# Mutational analysis of a minibinder against hydrogenase 3 maturation protease

The target was the hydrogenase 3 maturation protease of Candidatus Aminicenantes bacterium ADurb.Bin147, possibly represented here by a single domain. Its binding site comprised two helical stretches and neighbouring loops, with a mixture of nonpolar, polar and charged side chains. The starting design was a 67-residue minibinder with three helices.

Target sequence: MNLCKPLDWKAAVTAAADSAGRVVVCGIGNDLRGDDAAGPLCLQRLRTALDGRSGGSAPVRRVLFIDGGETPENETGRMRNFHPDLVLLIDAARGGRAPGEIFIVDPESIADEEISTHRISLSLLVRYLKESVRARVLFLGIEPVSTSLHAQVSEPVRRAADELAAFLGQTL

Starting binder sequence: MSVEERKRRGIELIREMSEGDGLNIKELAERIRELGFEDLSDRELGALIKELMSRYLEEVRRVREAR

Folding the sequences together gives this model.
């Protein structure tokens, strides 16, 4: 039994954020396709959490929230103009894990699904952000149950989005 | 113009977009087709875009490492 897959994503986020004054948080996915809403849902939760923390004090970090939808690469100009130290990508990702598990996605381990003239692979997006935008990139995945059209977000994924947003709200 | 010359112009386009207002894949795809790749299917053009992006990123890395 593998009880202790370390909470690597929490440690990774903490370490990455420690040295980052400017952070982009980009939620990826289609909120009409069940658990593919994981990224946008998490982004919505996080935005609400950070707005609720306002108190008039100057923030330690500047955070830009980007709803990347299904074509996050089209937002790279906004990302570049923000001059981020860190880009957090949040997306539903199948990693062979339990439903709702949050994990750091290795972009090179993702099987490319469909390449088209409307989007590029997430692995290529990560390379672009690292090399051309010169940001550090952390790809946070949430294991989905279903991404069927018009399906609702599953309970495990909803809980994961809440957990991830709460952690990011405390850490950013 | 040879295929390789057209590919070089595609890489230059990616650089120009990246250094300008940012990457827009839909616009990139349209402009790459206009470089003489009009006969590619969407899947073939997507694969070409992946190739050209990879070459662009390698060039960026190489220049950075050379100072």

All structures and outcomes below came from a predictive model rather than measurement, and real binding may differ.

Initially, the binder's I25 and the beginning of its third helix lay against the target loop spanning I115 to I120. Binder S18, L23, M53 and L57 gathered around the target's helical Y128, while R64 reached target E131 and R134. Each mutant was made from, and compared with, the best design so far, termed the baseline.

## 1. S18→Y and R33→Y

With S18→Y in the first helix and R33→Y in the second, the modelled interface deteriorated sharply. No reliable binding pose emerged. Serine had hydrogen-bonded to target Y128 and, through its backbone, to R80, whereas binder R33 had only grazed target T117. Crowding at position 18 was a plausible cause, although the two mutations were not separated.

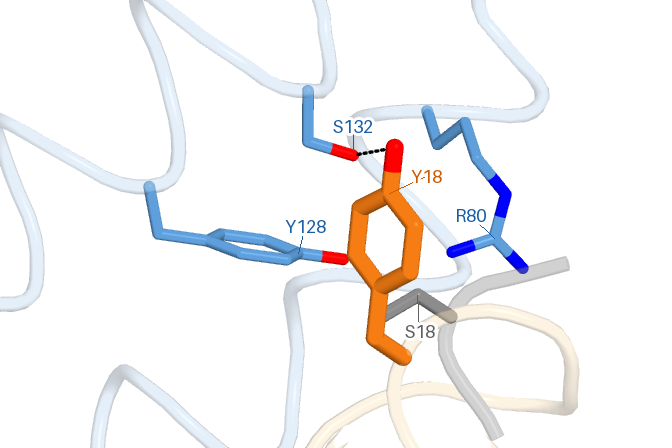
S18→Y beside target R80, Y128 and S132, with the old side chain in gray, the new one in orange and target residues in blue. Dashes in these pictures mark polar contacts in a single prediction; only those that persist from model to model count as bonds in the text.

## 2. L23→I

The loop mutation L23→I was expected to reduce affinity. Isoleucine kept leucine's contact with target Y128, added packing against E73 and formed backbone hydrogen bonds with N74 and T76. Elsewhere, binder S18 gained hydrogen bonds, but binder R43 lost its salt bridge to target E114, and binder Y56 its hydrogen bond to target S132. Branching near the backbone may have shifted the loop at the expense of these distant interactions.

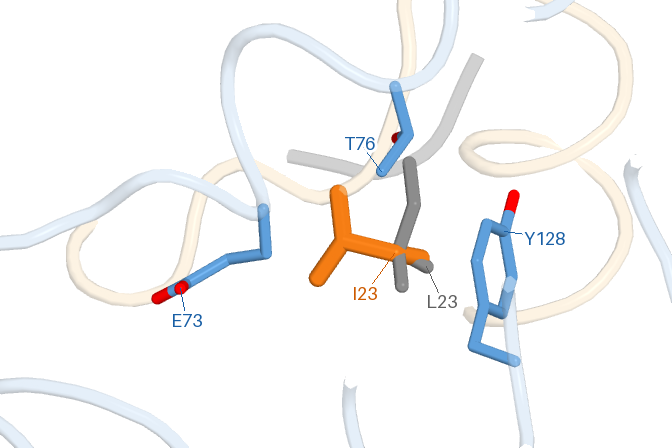
L23→I with target E73, T76 and Y128.

## 3. A29→L

A29→L, in the second helix, was inferior by the score. Both side chains rested on target T117, so the larger one found no new partner, while binder L45 lost contact with that same threonine. The added bulk probably displaced a neighbour.

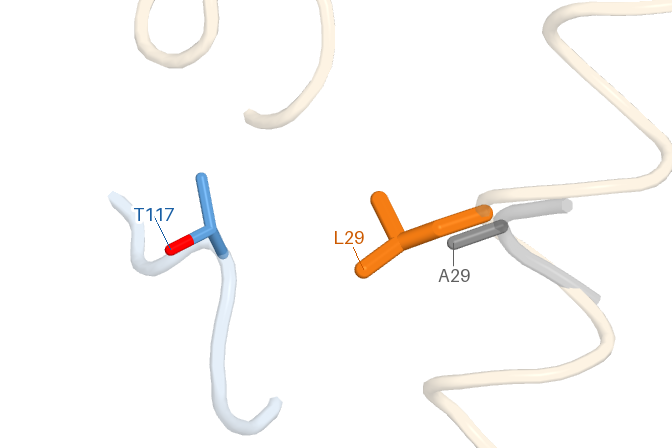
A29→L next to target T117.

## 4. G22→M

G22→M in the binder loop was expected to reduce affinity substantially. Glycine had scarcely reached target G77, whereas methionine lay against N74. Binder S18 gained a hydrogen bond to target S132, but the salt bridge from binder R43 to target E114 disappeared. Glycine permits backbone angles that other residues disfavour, and this loop may have relied on them.

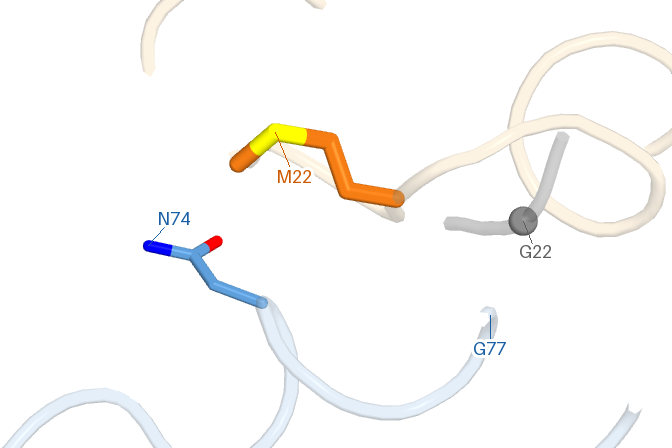
G22→M near target N74 and G77.

## 5. G22→R and R64→K

The modelled interface deteriorated when the loop mutation G22→R was paired with R64→K in the third helix. Arginine at 22 found no stable partner. The shorter lysine at 64 lost the salt bridge to target E131 yet stayed beside the similarly charged R134, and binder Y56 no longer hydrogen-bonded to target S132. Either the missing glycine or the uncompensated repulsion could have contributed.

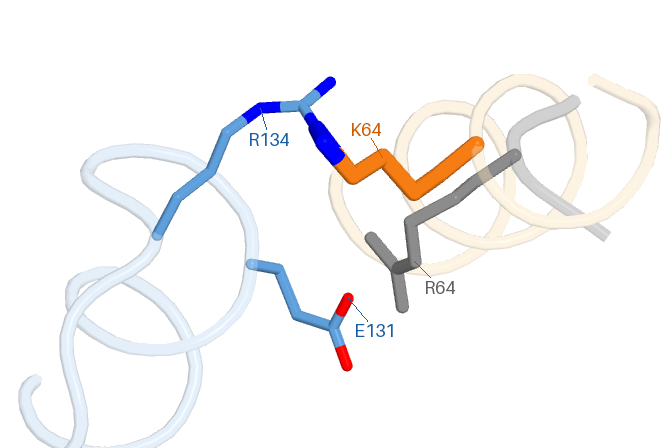
R64→K with target E131 and R134.

## 6. L57→R

L57→R, in the third helix, was far inferior by the score. Leucine had packed against target R127 and Y128, but the mutant could not be placed with confidence. A positive charge was presumably a poor substitute for a nonpolar side chain, especially beside a target arginine.

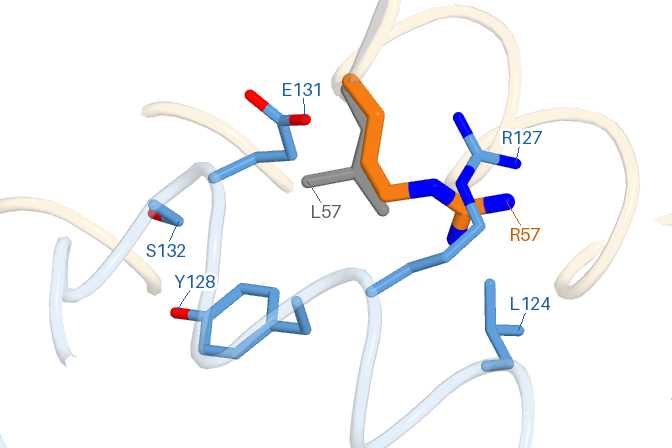
L57→R laid onto the earlier design's pose, with target L124, R127, Y128, E131 and S132.

## 7. I25→T

In the second helix, I25→T was expected to reduce affinity. Isoleucine had spanned target E73 and T117 through I120. Threonine hydrogen-bonded to E73 and, through its backbone, to N74, but no longer reached T117 or I120. Binder M53 also lost contact with target Y128. The new polar bonds apparently did not repay the lost packing.

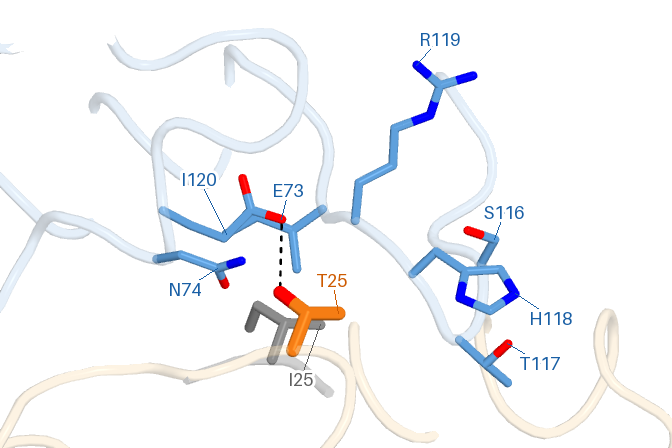
I25→T among target E73, N74 and the loop from S116 to I120.

## 8. L23→I, S54→A and L57→Y

Combining L23→I in the loop with S54→A and L57→Y in the third helix made the modelled interface deteriorate severely. The prediction gave no dependable pose. The mutations replaced two leucines that had touched target Y128 and removed the hydroxyl that had bonded to target R127. L23→I had already been unfavourable alone, but the share of each mutation remained unknown.

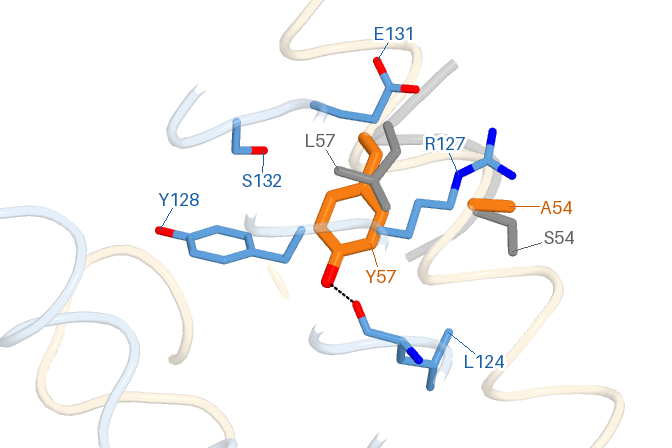
L57→Y and S54→A facing target L124, R127, Y128, E131 and S132.

## 9. A47→F and S54→T

With A47→F and S54→T, both in the third helix, the modelled interface improved. Phenylalanine, like alanine, only brushed target I115. Threonine gave up serine's hydrogen bond to target R127 and lay lightly against L124 and R127. These contacts did not explain the gain, although they suggested that the hydrogen bond was dispensable. Both mutations entered the baseline.

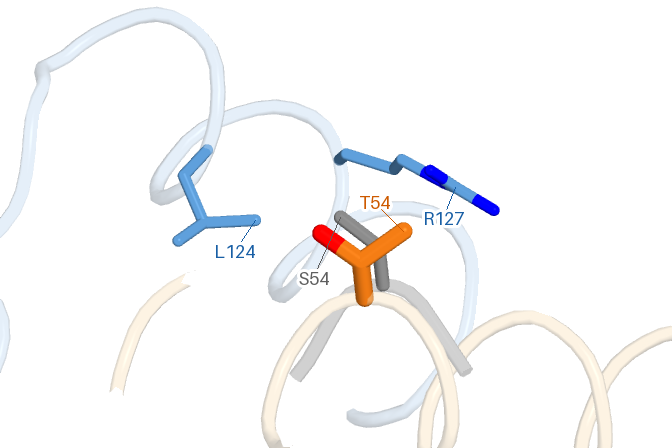
S54→T beside target L124 and R127.

## 10. M53→K

M53→K in the third helix was expected to reduce affinity drastically. Methionine had covered target L124 and Y128, and with lysine no credible complex was predicted. Burying a charged amine against this nonpolar surface was probably too costly.

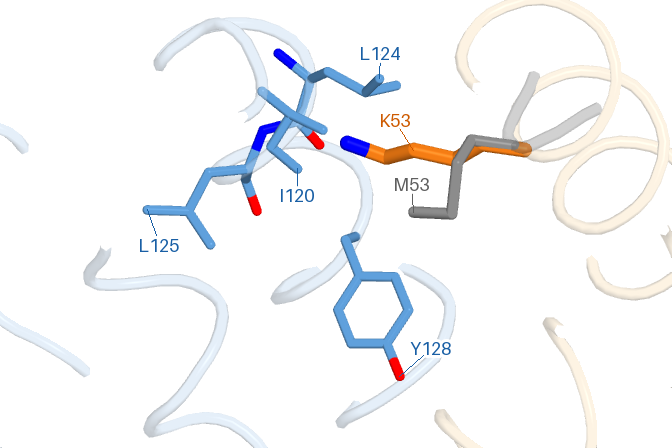
M53→K laid onto the earlier design's pose, with target I120, L124, L125 and Y128.

## 11. L57→T

The modelled interface deteriorated greatly with L57→T. Threonine still touched target R127 and Y128 and added E131, so the contacts alone did not account for the decline. Together with the arginine and tyrosine mutants, this suggested that the position required both leucine's shape and its nonpolar character.

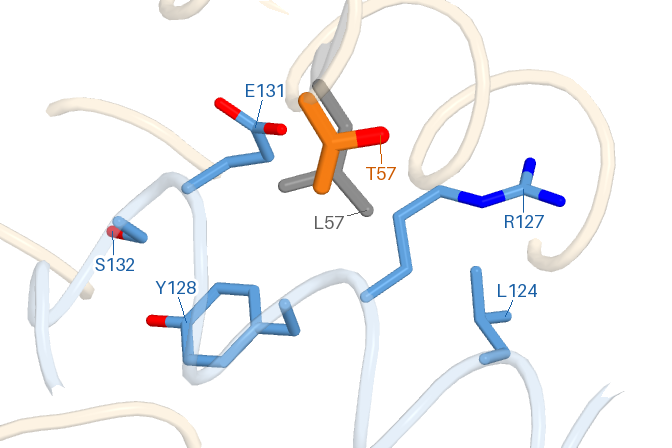
L57→T with target L124, R127, Y128, E131 and S132.

## 12. N24→T and G46→L

The mutant carrying N24→T in the loop and G46→L in the third helix was markedly inferior by the score. Its placement on the target was uncertain. Asparagine had only skimmed target N74, and glycine had sat just off I115, S116 and T117. Leucine may have been too large for that gap, though an effect of threonine could not be excluded.

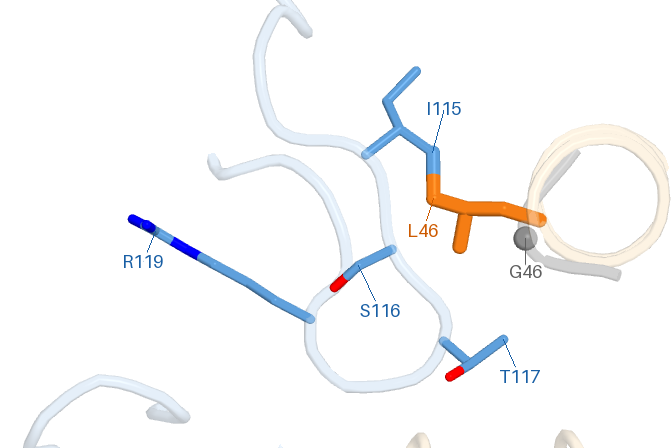
G46→L near target I115, S116, T117 and R119.

## 13. L23→Y

L23→Y was expected to reduce affinity considerably. The binder loop's tyrosine lay against target T76 instead of Y128. Binder V60 gained contact with target E131, but binder M53 and I25 lost target Y128 and R119, respectively. As with isoleucine, a departure from leucine's shape seemed to disturb packing beyond the loop.

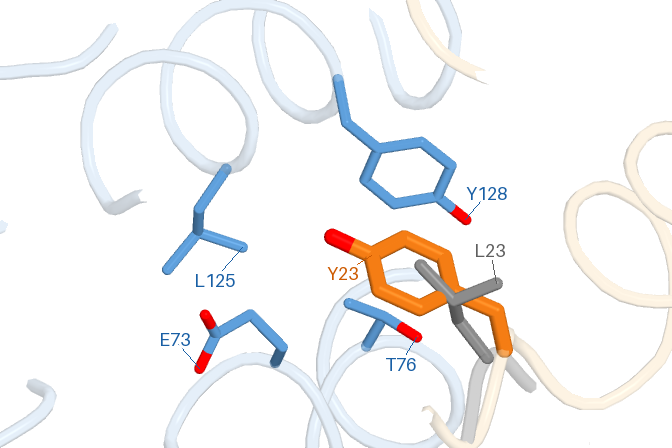
L23→Y among target E73, T76, L125 and Y128.

## 14. M53→I

M53→I proved superior by the score and was carried forward. Isoleucine retained contact with target L124 but not Y128. The backbone of binder L23 gained a hydrogen bond to target T76, while that of binder I25 lost one to target N74. Unlike lysine, isoleucine kept the position nonpolar, and its lower flexibility may have suited L124 better than methionine did.

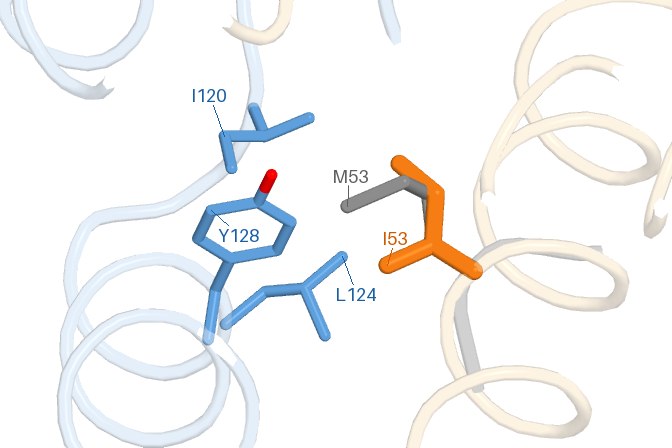
M53→I with target I120, L124 and Y128.

## 15. I25→Y

The modelled interface deteriorated with I25→Y. Tyrosine preserved all of isoleucine's packing partners and added hydrogen bonds involving target N74 and the backbone of S116. However, binder I49 lost contact with target T117. Whereas threonine had covered too little of the target loop, the ring may have been too bulky for its present neighbours.

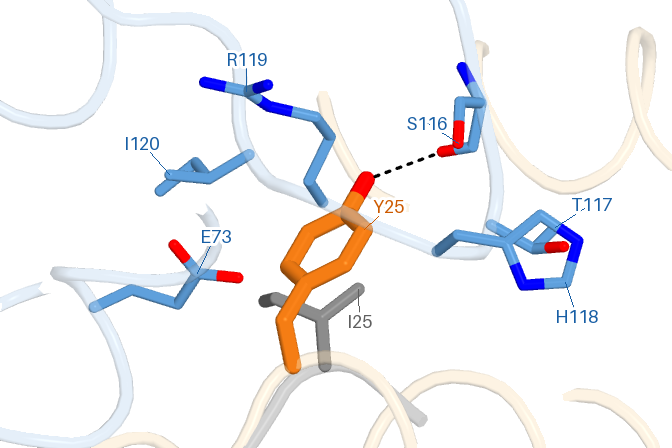
I25→Y against target E73 and the loop from S116 to I120.

## 16. S18→Y, F47→M and R67→W

Together, S18→Y, F47→M and the C-terminal R67→W were expected to reduce affinity strongly. Tyrosine packed against target T76 and Y128 and kept the backbone bond to R80, but lacked serine's hydrogen bond to Y128. Methionine lost the contact with target I115 that phenylalanine made in this baseline, and neither residue at 67 engaged the target steadily. Among other shifts, binder L23 left target Y128 and binder Y56 lost its bond to target S132. Tyrosine at 18 again fell under suspicion without being isolated.

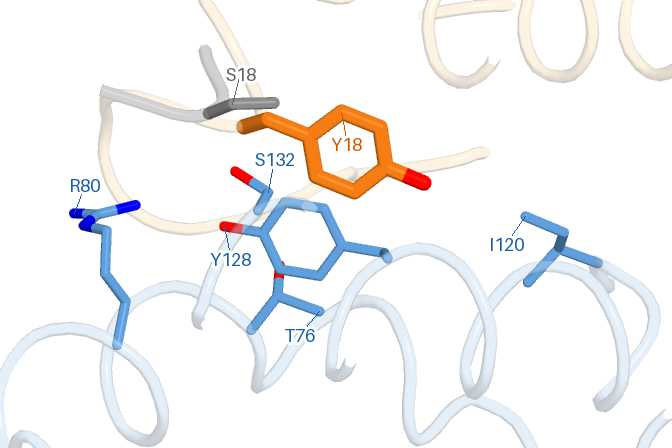
S18→Y with target T76, R80, I120, Y128 and S132.

## 17. I25→Y, L45→I and G46→A

When I25→Y was combined with L45→I and G46→A in the third helix, the modelled interface improved, and all three were retained. Tyrosine covered target T117 through I120 but left E73. Isoleucine at 45 withdrew from T117, while alanine packed against I115 and T117, which glycine had hardly reached. Binder D42, R43 and Y56 gained contacts with target T117, I115 and Y128, respectively, as binder A29 and I49 lost T117. Since I25→Y alone had been unfavourable, the gain probably depended on one or both accompanying mutations. Alanine may have filled a gap too narrow for leucine.

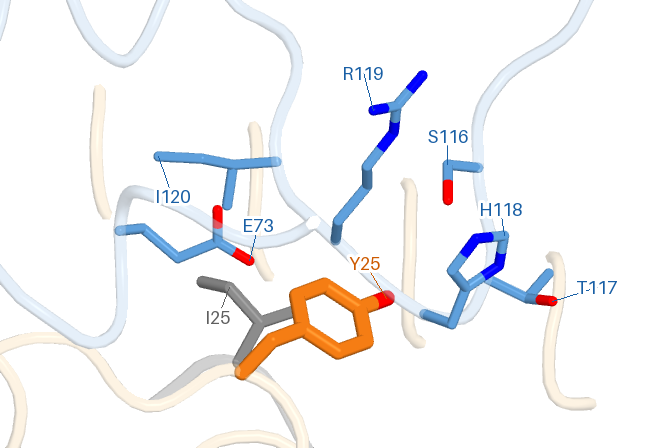
I25→Y beside target E73 and residues S116 to I120.

## The resulting design and the preferences of the site

Mutant 17 was the best design overall, carrying I25→Y, L45→I, G46→A, A47→F, M53→I and S54→T. It was far superior to the starting design by the score, and its interface was predicted with confidence.

Final binder sequence: MSVEERKRRGIELIREMSEGDGLNYKELAERIRELGFEDLSDREIAFLIKELITRYLEEVRRVREAR

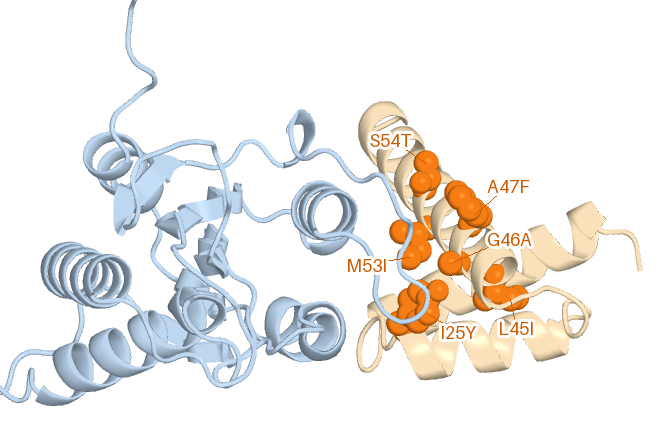
The whole final complex, with the target in pale blue, the binder in pale orange and side chains that differ from the start as orange spheres.

On the target's helical patch of L124, R127 and Y128, the predictions favoured medium-sized nonpolar side chains: leucine at binder positions 23 and 57, and isoleucine at 53. Polar contacts bordered this patch, with binder S18 bonding to target R80 and Y128, binder Y56 to target S132, and binder R61 forming a salt bridge with target E131.

Along the target loop from I115 to I120, the predictions favoured broad coverage from binder position 25, with tyrosine preferred only in the company of I45 and A46. The best design also placed a small side chain at 46 and phenylalanine at 47 against target I115.

The changes to avoid were charges at binder positions 53 and 57, threonine at 25 or 57, and replacement of G22 or L23. Added bulk at 29 was also disfavoured, as were large residues at 18 and 46, although those were tested only in combination. Extra hydrogen bonds did not by themselves raise predicted affinity, and the site appeared to reward close, uncrowded packing.